# Nanobody substitutions at the Q9LMT1 interface

The target is the protein with UniProt accession Q9LMT1. The nanobody's site spans a set of strands, the neighboring helices and the loops around them.

Target sequence: MLEKESDLTAMEKPNNKHAADSFSSEDLVSPVKKAKKSEEVSGGGEAVAAVGNREAEEDKPSFVSEEKKEFLVEADVAEDKGARHTMEDVWVVLPDASLDFPGTLRCAHFAIYDGHGGRLAAEFAKKHLHLNVLSAGLPRELLDVKVAKKAILEGFRKTDELLLQKSVSGGWQDGATAVCVWILDQKVFVANIGDAKAVLARSSTTNELGNHTEAGNPLKAIVLTREHKAIYPQERSRIQKSGGVISSNGRLQGRLEVSRAFGDRHFKKFGVSATPDIHAFELTERENFMILGCDGLWEVFGPSDAVGFVQKLLKEGLHVSTVSRRLVKEAVKERRCKDNCTAIVIVFKRV

Starting nanobody: QVQLVESGGGLVQAGGSLRLSCAASGSISSSYAMGWYRQAPGKQRELVAAIYSMGSTRYADSVKGRFTISRGNAKNTVYLQMNSLSVEDTAVYYCAAEVETEMEYTGFYRTEYHWGQGTQVTVSS

Every statement about binding comes from a prediction, and the structures too are computed rather than measured. Residues are numbered sequentially along each chain, without an antibody numbering scheme.

In the starting model, the binder's CDR3 pairs backbone to backbone with target Ala221 and Val223, while CDR2 lies against target Glu299 to Phe301. Each mutant is built on the running best, initially this design.

## CDR2, CDR3 and the edge of CDR1

On this prediction, Y52H+G107T would make binding far weaker. Beforehand, binder Tyr52 rests on target Glu299, Val300 and Phe301 and hydrogen-bonds to Arg335 and the Val300 backbone. Binder Gly107 just grazes target Leu224 and His279. The mutant cannot be placed reliably. Histidine may fill the tyrosine's space poorly, or threonine may strain CDR3, but the effects cannot be separated.

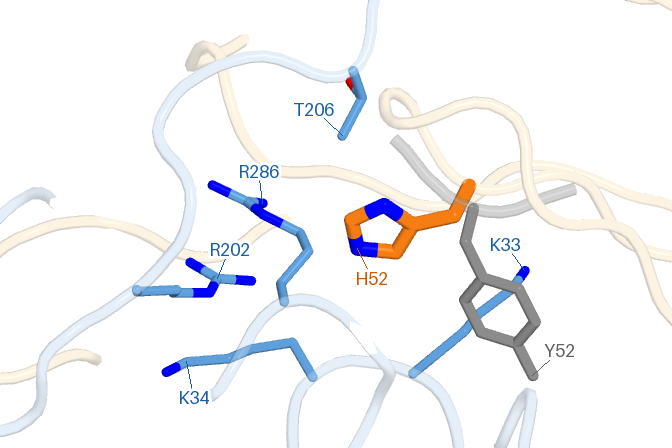
Y52H, with the old binder laid onto the new pose, showing the old side chain in gray, the new one in orange and target Lys33, Lys34, Arg202, Thr206 and Arg286 in blue. Only one of the repeated predictions is pictured each time, with dashes for its possible hydrogen bonds; the description keeps to bonds found in a majority of the models.

The Y105Q+R110G variant is likely to bind about as well as the running best. Binder Tyr105 has no steady partner, and glutamine only brushes target Arg202 and Phe281. Binder position 110 skims target Ala221 as either residue. The pose shifts, trading some CDR3 contacts for packing elsewhere, and neither substitution is kept.

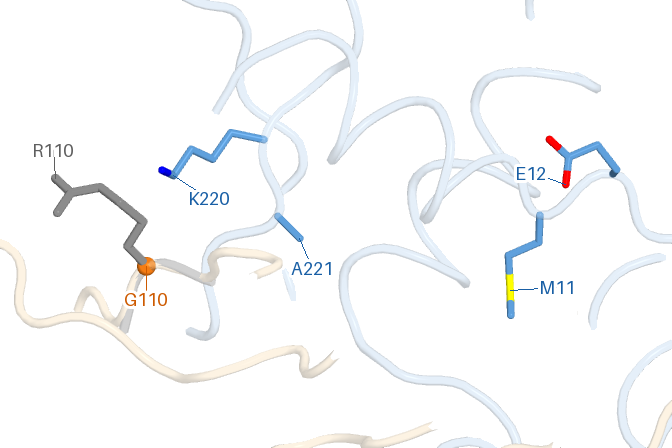
R110G, with target Met11, Glu12, Lys220 and Ala221.

With M34F+Y105D in place, the binder appears in the model to match the running best. Neither position makes lasting contact with the target before or after, which may explain the indifference. Binder Ser27 gains hydrogen bonds to target Asn15, while binder Tyr109 leaves target Arg226. The starting design stays.

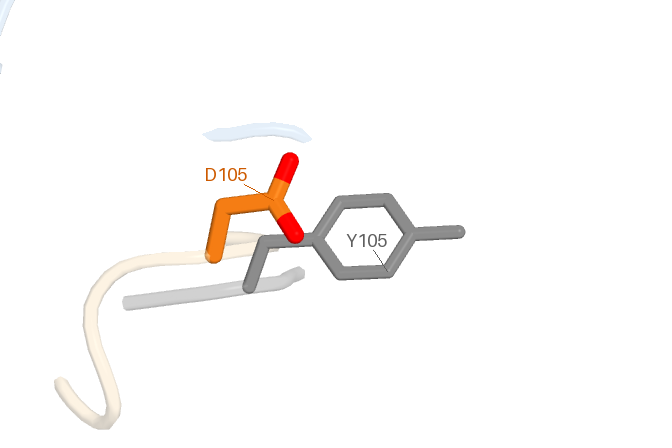
Y105D, with the old binder laid onto the new pose and no target residue near enough to draw.

## CDR3 along the strands and helix

Following M103D+Y105E, predicted binding is slightly enhanced, and this mutant becomes the running best. Binder Asp103 keeps methionine's packing against target Ile222 and adds a salt bridge to Lys220. Binder Glu105, at a previously idle position, bridges to target Arg202 and Arg286.

Acidic side chains seem to suit this basic patch, though neither substitution can take the credit alone. Aspartate at 105 makes no such bridges in the previous mutant, so glutamate's extra reach may matter.

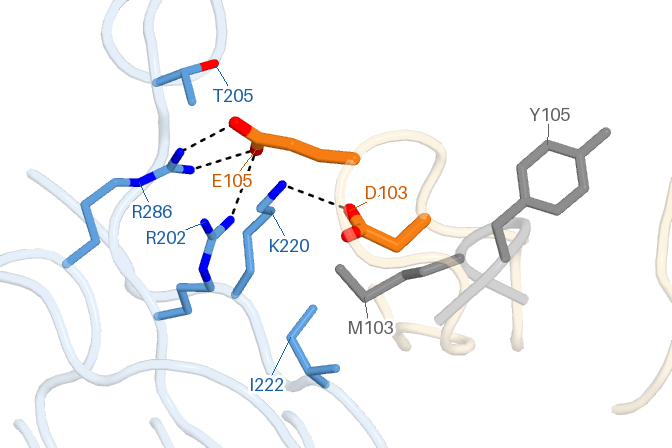
M103D+Y105E, with the old binder laid onto the new pose, beside target Arg202, Lys220, Ile222 and Arg286.

As long as E98H is included, the binder is expected to fall far short of the running best. Binder Glu98 sits against target Gly302 and Ser304, hydrogen-bonding to the serine's backbone and side chain. With histidine, the model finds no dependable pose. A carboxylate suits the exposed backbone amides at the start of a helix, and a mostly neutral ring probably cannot replace it.

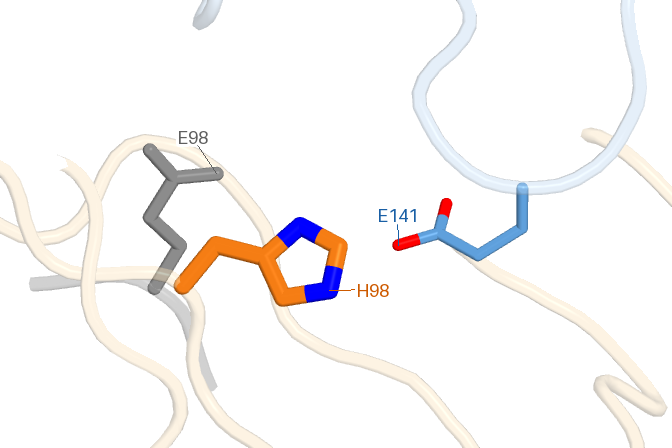
E98H, with the old binder laid onto the new pose and target Glu141 drawn.

## CDR2 beside target Glu299

On this prediction, M54N would leave binding essentially no different, so it is not kept. Like methionine, asparagine leans on target Glu299. As the pose shifts, CDR1 picks up contacts with target Asn16 and His18, but binder Tyr52 loses its hydrogen bond to target Val300. These changes may cancel.

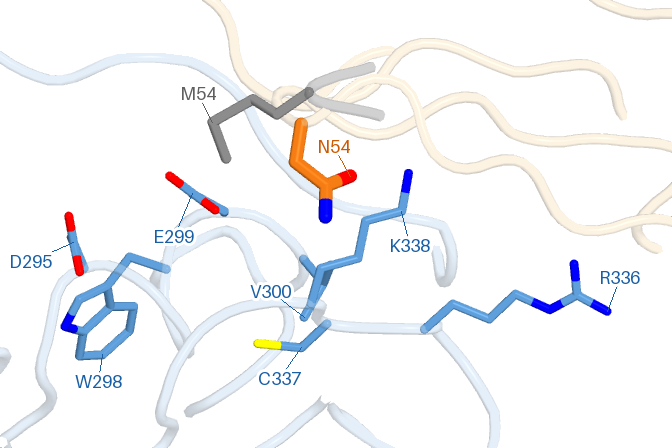
M54N, with target residues including Asp295, Trp298, Glu299 and Val300.

The M54K variant is predicted to bind more avidly than the running best, and replaces it. Binder Lys54 retains the packing against target Glu299 and forms salt bridges to it and to Asp295. Pairing with these acids, which neither methionine nor asparagine can do, apparently outweighs repulsion from nearby target Lys229.

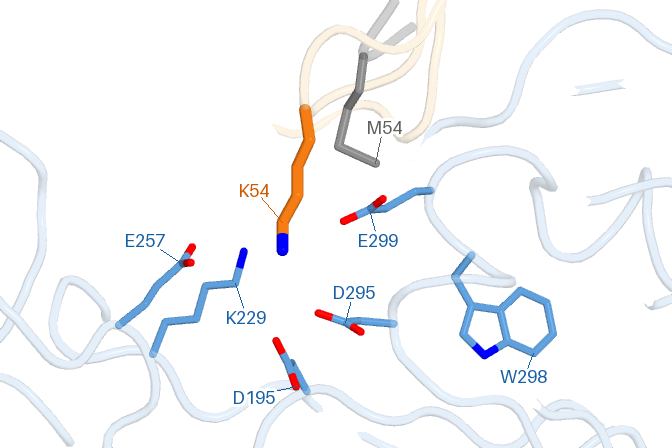
M54K, with target residues including Asp195, Lys229, Asp295 and Glu299.

With K54I in place, the modelled binder appears to underperform the running best by a wide margin. Isoleucine still touches target Glu299, but the salt bridges vanish and the binder adopts a different pose, in which this residue also meets target Lys4 and Ala19. A branched hydrocarbon seems a poor partner for the acidic patch. Binder Lys54 stays.

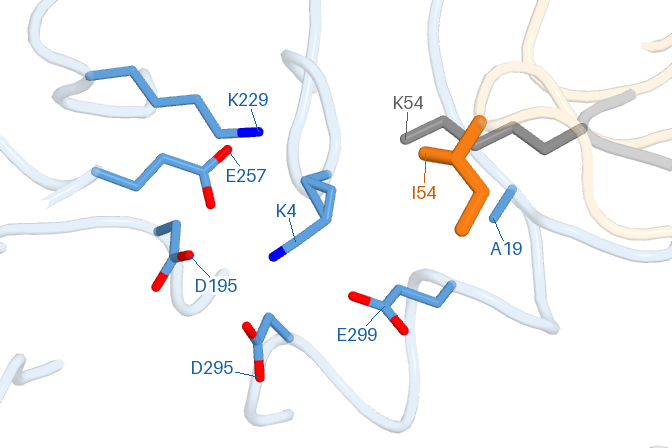
K54I, with target residues including Lys4, Ala19, Asp295 and Glu299.

## The strand at target Lys220, and CDR1

Following R110W, computed binding is reduced, and the mutant is dropped. Binder Arg110 lies on target Ile222, close to the like charge of Lys220. Tryptophan keeps the packing and removes the repulsion, but the pose shifts and binder Asp103 loses its hold on both target residues. The bulky indole may cost its neighbor more than it contributes.

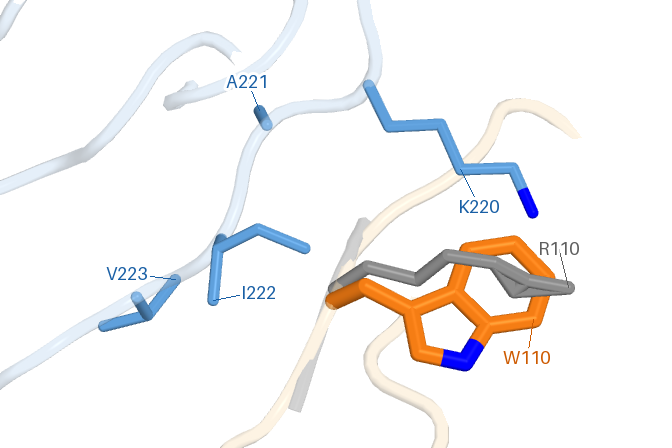
R110W, with target Lys220, Ala221, Ile222 and Val223.

As long as A33Y is included, the binder is expected to track the running best closely. Neither alanine nor tyrosine engages the target consistently. Elsewhere, binder Lys54 gains a salt bridge to target Asp195, while binder Tyr52 loses its hydrogen bond to target Arg335. The alanine is retained.

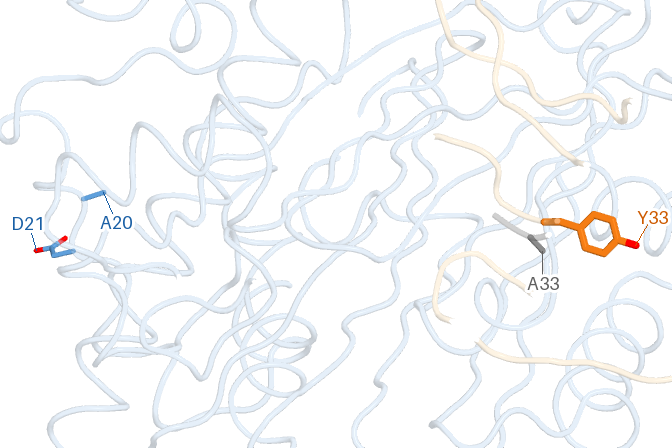
A33Y, with target Ala20 and Asp21.

On this prediction, R110Y would make binding slightly stronger, and it is carried forward. Binder Tyr110 keeps arginine's contact with target Ile222 and now rests against Lys220 without charge repulsion. Glycine and tryptophan also remove the charge, yet their mutants show no gain, so the fit of the single ring probably matters too.

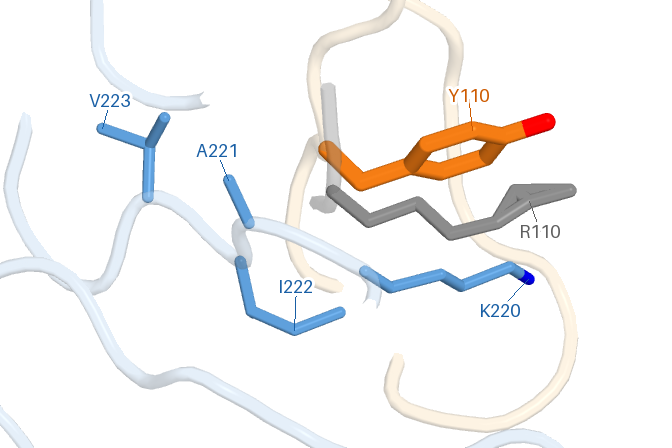
R110Y, with target Lys220, Ala221, Ile222 and Val223.

## The helical face and the patch around target Arg202

The E98Y+E102R variant is predicted to bind far less avidly than the running best. Binder Tyr98 contacts target Gly302 and Asp305 and hydrogen-bonds to the glycine's backbone, but glutamate's bonds to target Ser304 are gone. Binder position 102 has no stable contact in either form. Given the E98H result, losing binder Glu98 is the likelier cause, although this pair does not isolate it.

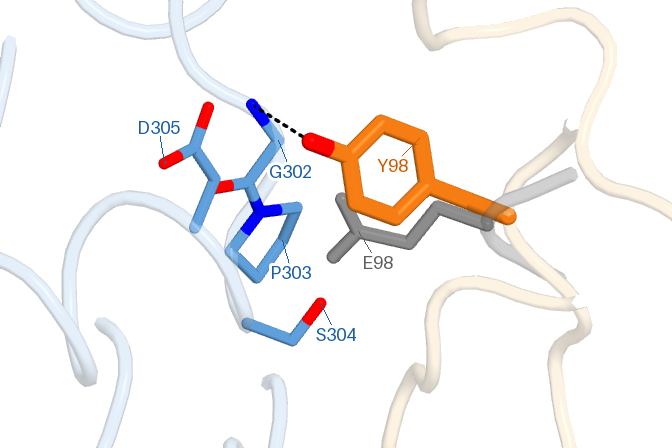
E98Y, with target Gly302, Pro303, Ser304 and Asp305.

With T106W in place, the binder appears in the prediction to underperform the running best. Binder Thr106 touches only target Arg202, whereas tryptophan also spreads over Leu200, Ile222, Phe281 and Glu287. The contacts do not explain the decline, and threonine stays.

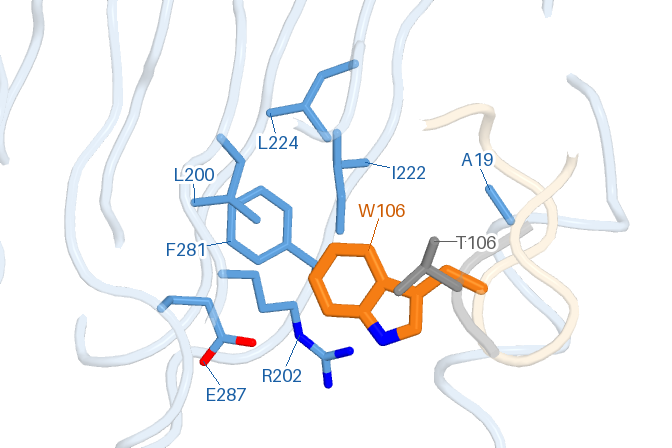
T106W, with target residues including Leu200, Arg202, Ile222, Phe281 and Glu287.

Following R58E+E105W, predicted binding is sharply reduced. In the running best, binder Arg58 forms a salt bridge to target Glu330 and lies against Arg335 despite their like charges. Binder Glu105 pairs with target Arg202 and Arg286. The mutant yields no trustworthy pose. Each substitution removes a charge used in salt bridging, so either or both may be responsible.

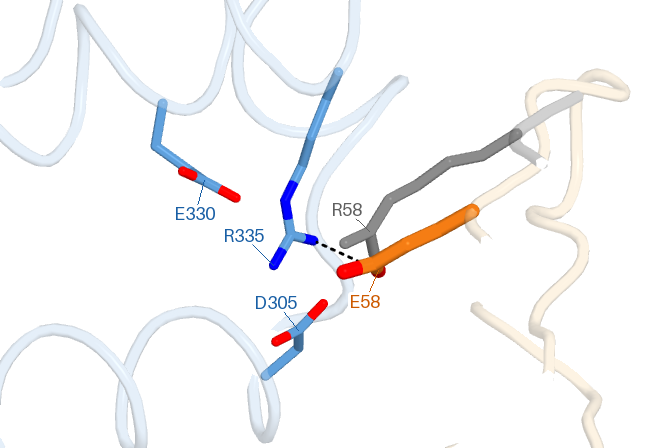
R58E, with target Asp305, Glu330 and Arg335.

## The whole interface

The best design of the series carries M54K+M103D+Y105E+R110Y. It is predicted to bind far better than the start, and its interface is modelled with confidence.

Final nanobody: QVQLVESGGGLVQAGGSLRLSCAASGSISSSYAMGWYRQAPGKQRELVAAIYSKGSTRYADSVKGRFTISRGNAKNTVYLQMNSLSVEDTAVYYCAAEVETEDEETGFYYTEYHWGQGTQVTVSS

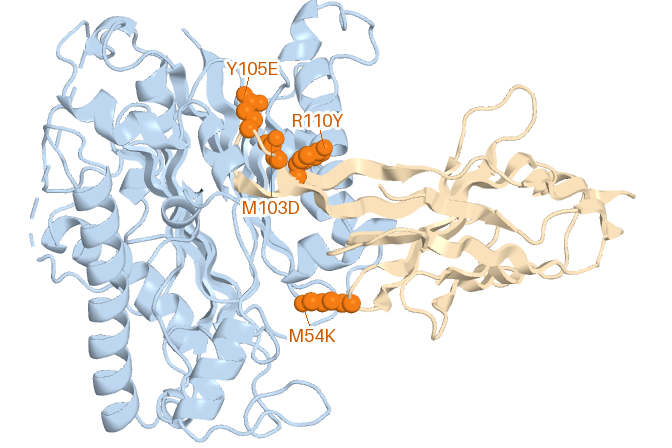
The whole final complex, with the target in pale blue, the binder in pale orange and side chains that differ from the start as orange spheres.

The predictions favor keeping binder Glu98 hydrogen-bonded to target Ser304. They also support an aromatic Tyr52 on the target's helical face and Arg58 opposite target Glu330, although these binder residues are only varied in pairs of substitutions. Binder Phe108 covers target Ile222, Leu224 and His279, and binder Tyr109 and Thr111 pair with the target's strand backbone, but none of these is tested.

Around this core, the models favor complementary charge. Binder Lys54 faces target Asp195 and Asp295, binder Asp103 faces target Lys220, and binder Glu105 reaches target Arg202 and Arg286. Tyrosine at binder position 110 adds a small predicted gain over arginine.

The predictions disfavor rings in place of binder Glu98, isoleucine at 54, and tryptophan at 106 or 110, even where the larger side chain touches more of the target.